Substitutions in a nanobody against Evansella adenylate cyclase

The nanobody covers a patch of Evansella adenylate cyclase made of strands, helices and a loop, where hydrophobic side chains lie among charged ones. Nothing here has been measured: all structures and effects on binding are computed.

Target sequence: MSHEIEIEFKNILTEEEYSRLLQTYSIHLNDVISQVNYYFDTKDMDLKNNRCALRIRNKETLYTLTLKQSSEENTIFETHQSLNKEEFEDAISYGHLPKGDVTHQLISIIPHSKNVQYLGKLTTERAEKNLVEGLLVLDKSYYFDTVDYELEFECDDVKSGQAFFNQLLEKNRIPKRKTDSKMSRFFQKKIEEE

Starting binder: QVQLQESGGGLVQPGGSLRLSCAASGSISRMIEGGWYRQAPGKQRELVAAIMVGGFTLYADSVKGRFTISRDNAKNTVYLQMNSLKPEDTAVYYCTARFLVGLRDYWGQGTQVTVSS

A model of the two together, with the target as the first chain:
Amino acid sequence: MSHEIEIEFKNILTEEEYSRLLQTYSIHLNDVISQVNYYFDTKDMDLKNNRCALRIRNKETLYTLTLKQSSEENTIFETHQSLNKEEFEDAISYGHLPKGDVTHQLISIIPHSKNVQYLGKLTTERAEKNLVEGLLVLDKSYYFDTVDYELEFECDDVKSGQAFFNQLLEKNRIPKRKTDSKMSRFFQKKIEEE
Amino acid sequence: QVQLQESGGGLVQPGGSLRLSCAASGSISRMIEGGWYRQAPGKQRELVAAIMVGGFTLYADSVKGRFTISRDNAKNTVYLQMNSLKPEDTAVYYCTARFLVGLRDYWGQGTQVTVSS
Repeated sequence: MSHEIEIEFKNILTEEEYSRLLQTYSIHLNDVISQVNYYFDTKDMDLKNNRCALRIRNKETLYTLTLKQSSEENTIFETHQSLNKEEFEDAISYGHLPKGDVTHQLISIIPHSKNVQYLGKLTTERAEKNLVEGLLVLDKSYYFDTVDYELEFECDDVKSGQAFFNQLLEKNRIPKRKTDSKMSRFFQKKIEEE
Repeated sequence: QVQLQESGGGLVQPGGSLRLSCAASGSISRMIEGGWYRQAPGKQRELVAAIMVGGFTLYADSVKGRFTISRDNAKNTVYLQMNSLKPEDTAVYYCTARFLVGLRDYWGQGTQVTVSS
């Protein structure tokens, strides 16, 4: 399916906390997968201003165009569209997006006369662990001169997910930290606000 | 394969200006990212400015309003216009670029900028 609803919790980590969680969940270097996020918005940041994010994620030879639309707390509507290499290259070079589920959703958010443009990349080393309670994600991300570390937890119920996430942080002695999305952190203080 | 060559560095007095250039040569494809970093002795290398293929630009807070990054796609060249220079701008300046084919990042060897009376 090209559409999905995601419930997620996230917490920025220190390097020590990241390393400790890798050990706690027995995650080894072979389990970590590199991926690159290429971010897009209009000149006026229309997607950001409407609590949306547009990216192409590259994992090995796969390119996925994704529109994220934030809704209620912790709930994200995601629309996905596969791209071939030529479509990816056109998007980077010219802001051209092929017709599909993502471009259909974009019509209501971006004025017809505006184009998206490439805003830069964020590279992530991602480890995932399937738990009975949901999906645990550990990210080490690189963008510009910054490296950060993040814990994410994806689940199918907000209340039980929140309880589990709180227990996970407490058990591992990690303080709760309000954490913006990767795209939001990418743009903070590094983007000229016009 | 691809080489980046910086030029335009040197000694300048406080309040002065310099224009750095970074020319790409070799087997080059479309440059999707260009940028300048700097490193002062004993300090971490830091981003100064970046420019994307569509014209989107980023600047470090310490140089906003004083420095301007630009690019000339026909010449595969990235420029950094540095105005109102201060002693704290003294550093080795490194050009970077990322190209569409291969998605590789390249770095120049660096050019010294010294702001001193």

Numbering is sequential along each chain and follows no antibody scheme. Each mutant is made from the best design so far, and its substitutions carry forward only where stated.

1. Do I32V and Y59K reduce the binder's affinity for the target? Prediction: No, they leave it about as it is. In CDR1, the smaller valine still rests against target I92. Position 59 in CDR2 only grazes target K190 and E192 with either side chain, which may explain the tolerance.

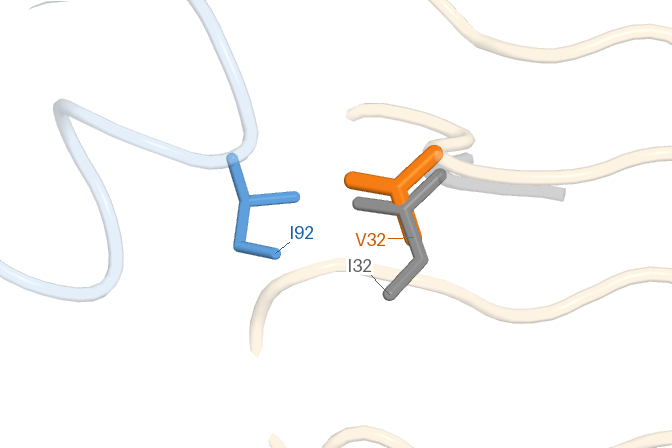
I32V beside target I92, with the old side chain gray, the new one orange and the target blue. Throughout, dashed lines are the polar contacts of just the one model drawn; the text goes by what most predictions agree on, which may be fewer bonds.

2. Would you expect E33Q and Y59Q to loosen the binder's hold? Prediction: Yes, it loosens. CDR1's E33 hydrogen-bonds to target Y118 and lies against K121. The mutant sits differently, with Q33 meeting target M1, E4 and the H3 backbone, and Q59 making no lasting contact. The glutamate may help set the original orientation.

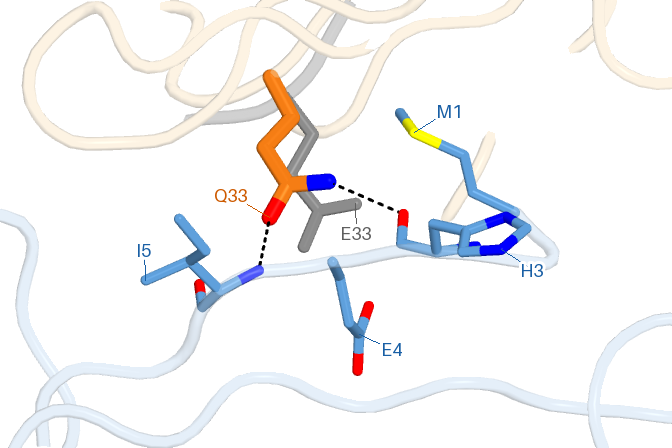
E33Q near target M1, H3 and E4, with the old binder overlaid on the new pose.

3. Compared with the best design so far, do I32W and R98K improve binding? Prediction: No, binding declines sharply. Binder I32 touches target I92, and CDR3's R98 hydrogen-bonds to target Y38, but the mutant cannot be placed reliably. Tryptophan may be too bulky, while lysine would keep a positive charge near target K121.

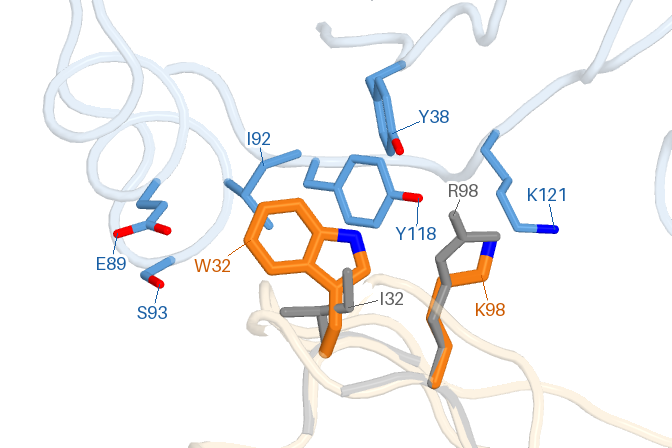
I32W and R98K on the earlier pose, near target Y38, I92 and K121.

4. Is the mutant with V53Y and L103F an improvement? Prediction: No, a large step backward. CDR2's V53 sits against target I92, while CDR3's L103 just brushes target Y38 and F88. Aromatic rings might crowd these sites, though there is no trustworthy pose to confirm it.

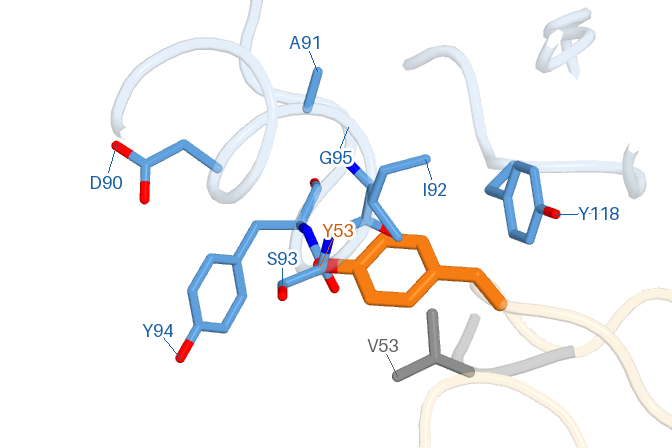
V53Y on the earlier pose, near target I92, S93 and Y118.

5. Do R30Y, A50S and T57N make a better binder? Prediction: No, a far poorer one. CDR1's R30 hydrogen-bonds to target S93 and Y94, whereas binder A50 and T57 hardly reach the target. Losing arginine is a plausible cause, but the mutant's placement is uncertain and the three effects cannot be separated.

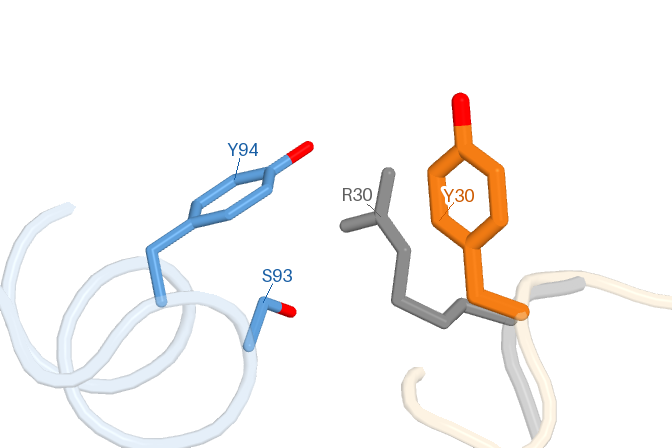
R30Y on the earlier pose, beside target S93 and Y94.

6. Do R98D and V101S reduce affinity? Prediction: No, they raise it. Binder R98 holds a positive charge near target K121, whereas aspartate forms a salt bridge with that lysine. Target Y38 loses its hydrogen bond to position 98, binder E33 lets go of target Y118, and binder F56 gains target Q117. Position 101 makes no steady contact either way, so relief of repulsion is the likelier explanation. Both substitutions carry forward.

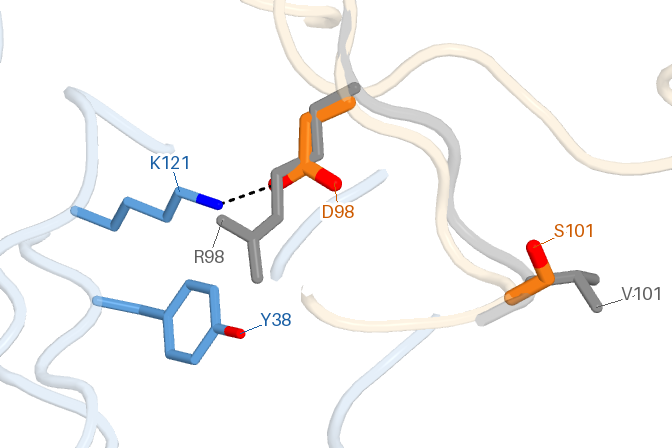
R98D and V101S, shown with target Y38 and K121.

7. Would you expect L58R and L103H to loosen the hold? Prediction: No, it is about unchanged. In CDR2, arginine keeps leucine's contact with target F144, trades I191 for F187 and hydrogen-bonds to the target's F186 backbone. Binder F56 also loses target I191, and position 103 stays peripheral. Gains and losses may cancel.

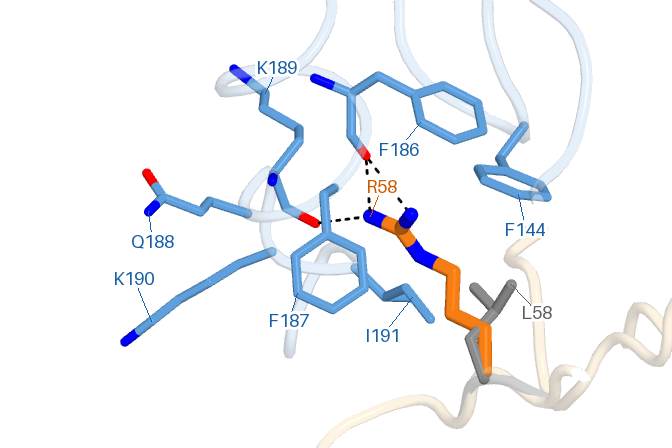
L58R among target F144, F186, F187 and I191.

8. Do R30W, M52S and V53H improve binding over the best design so far? Prediction: No, binding falls steeply. No dependable pose emerges. CDR2's M52 lies across target Y118, L119, G120 and F144, a surface serine is probably too small to cover. The other substitutions put new rings beside the target helix bearing I92, S93 and Y94.

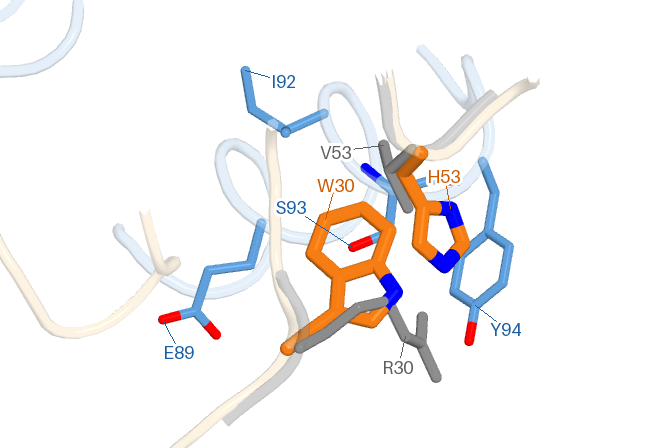
R30W and V53H on the earlier pose, near target I92, S93 and Y94.

9. Is the mutant with T57V, L100K and D105M an improvement? Prediction: No, a major setback. Binder T57 hydrogen-bonds to target E194, binder L100 leans on target E89 and I92, and binder D105 pairs with target K121. The mutant's position is unresolved, but removing polar partners and putting a charge beside target I92 could all hurt.

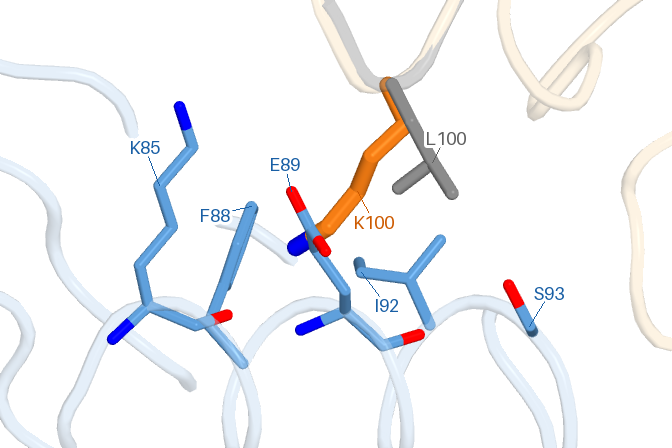
L100K on the earlier pose, near target F88, E89 and I92.

10. Is the version with R30H and D105W the better binder? Prediction: No, it is much poorer. Histidine is shorter than the arginine that reaches target Y94, and tryptophan cannot replace the salt bridge to target K121. Either could matter, as the modelled complex is too uncertain to tell.

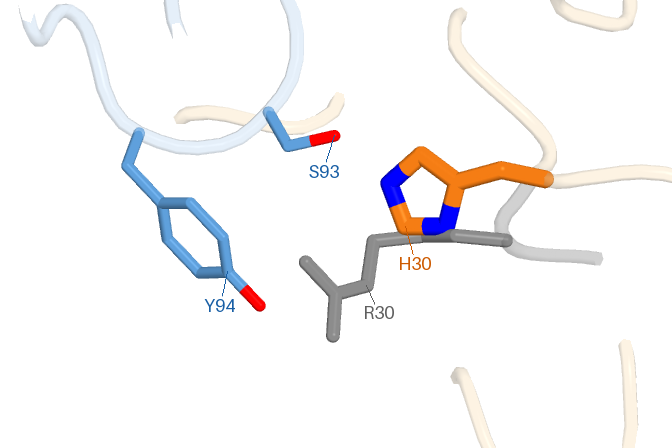
R30H beside target S93 and Y94.

11. Do R30V, L100A and D105N reduce affinity? Prediction: Yes, they reduce it. Valine still touches target S93 and Y94 but loses the hydrogen bond, and alanine keeps target I92 but not E89. Asparagine turns the salt bridge with target K121 into a hydrogen bond. Several weakened interactions may add up.

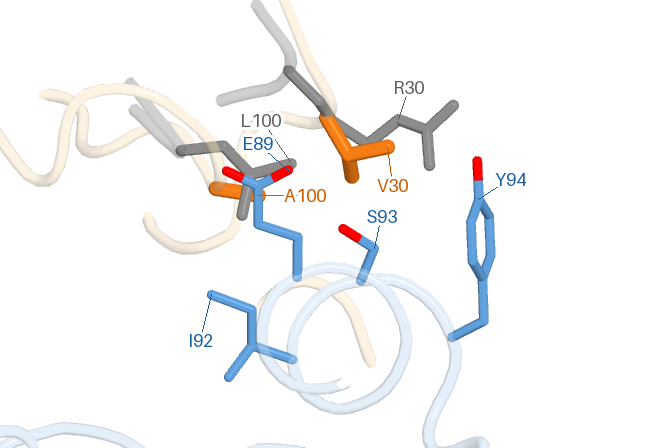
L100A and R30V near target E89, I92, S93 and Y94.

12. Would you expect F56V and T57L to loosen the hold? Prediction: Yes, greatly. CDR2's F56 spans target Q117, L119 and I191, probably beyond valine's reach, and leucine lacks threonine's hydroxyl for bonding to target E194. These reasons are inferred from the old contacts, since the mutant finds no convincing pose.

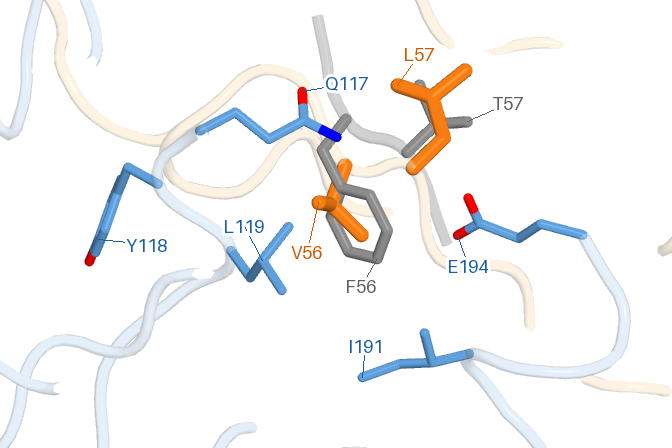
F56V and T57L on the earlier pose, near target Q117, L119, I191 and E194.

13. Against the best design so far, do R30Q and D105Y improve binding? Prediction: No, it declines a great deal. Glutamine hydrogen-bonds to target S93 but gives up Y94. Tyrosine lies against target K121 without balancing its charge, which suggests that touching this lysine does not replace the salt bridge from position 105.

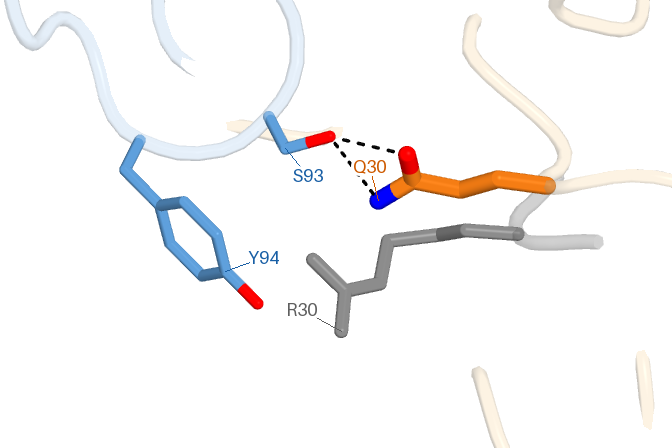
R30Q beside target S93 and Y94.

14. Is the mutant with D98F and L100V an improvement? Prediction: Yes, an improvement. Phenylalanine gives up a salt bridge to settle against target Y38 and K121, while valine keeps target E89 but loses I92. Binder E33 now pairs with target K121, and binder I32 gains target S93 and Y118. The ring may add nonpolar contact while another acid satisfies the lysine. Both substitutions carry forward.

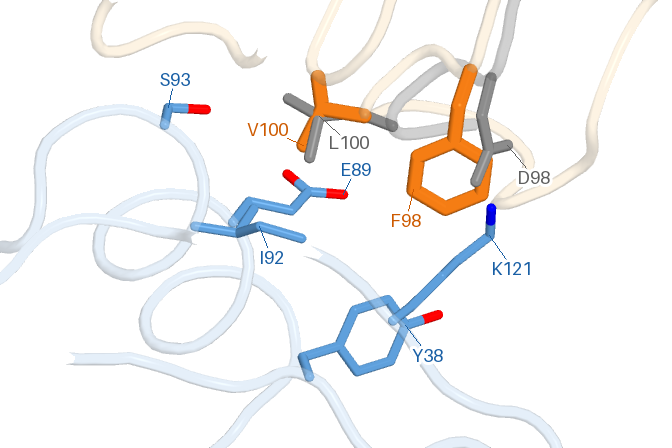
D98F and L100V near target Y38, E89, I92 and K121.

15. Do I32V, F99D and G102S make a better binder? Prediction: Yes, a better one. Valine keeps target I92 and S93 but loses Y118. Positions 99 and 102 make no lasting target contact before or after, so the substituted residues' contacts do not explain the gain. CDR3 may settle differently: binder V100 gains target F88, and binder R30 leaves target S93 and Y94 for salt bridges with E89 and D90. All three carry forward.

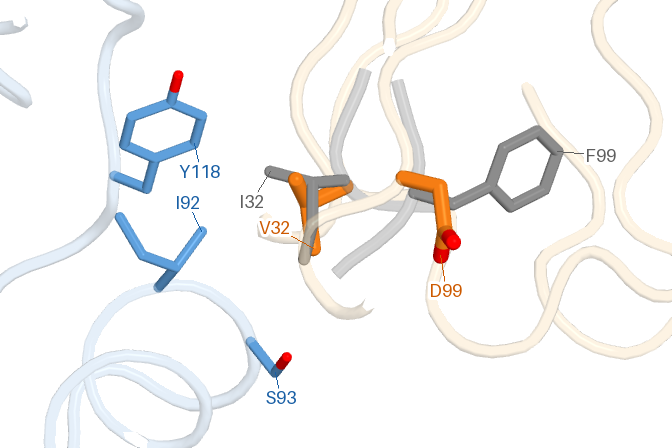
I32V and F99D, shown with target I92, S93 and Y118.

The overall best is mutant 15, predicted to bind far better than the starting design. Relative to that start, it carries I32V, R98F, F99D, L100V, V101S and G102S.

Final binder: QVQLQESGGGLVQPGGSLRLSCAASGSISRMVEGGWYRQAPGKQRELVAAIMVGGFTLYADSVKGRFTISRDNAKNTVYLQMNSLKPEDTAVYYCTAFDVSSLRDYWGQGTQVTVSS

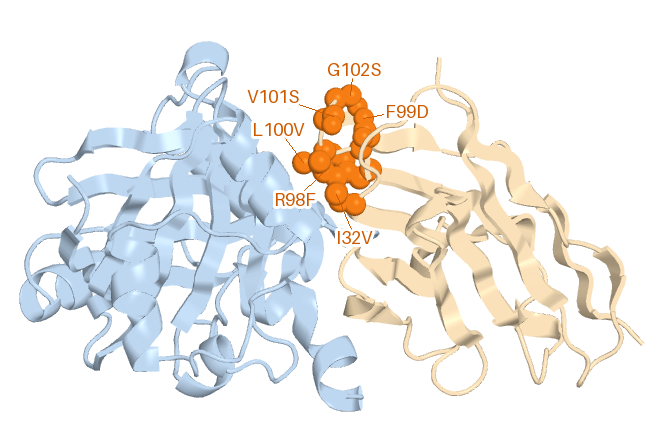
The whole final complex, with the target pale blue, the binder pale orange and side chains that differ from the start as orange spheres.

What does this target want from a binder? The predictions favor a hydrophobic CDR2, with M52 and F56 over the target strand around L119, while framework Y37 and L47 cover target F144 and D145. Binder position 58 accepts leucine or arginine. Around target K121, they favor acids at binder 33 and 105, with phenylalanine or aspartate at 98. Along the target helix from F88 to Y94, they favor arginine at binder 30 and modest aliphatic side chains at 32, 53 and 100.

Because substitutions always come in groups here, each single-position lesson is an inference. With that caution, the predictions favor avoiding a positive charge at binder 98, rings at 32 or 53, smaller side chains at 52 or 56, and the loss of R30, E33 or D105.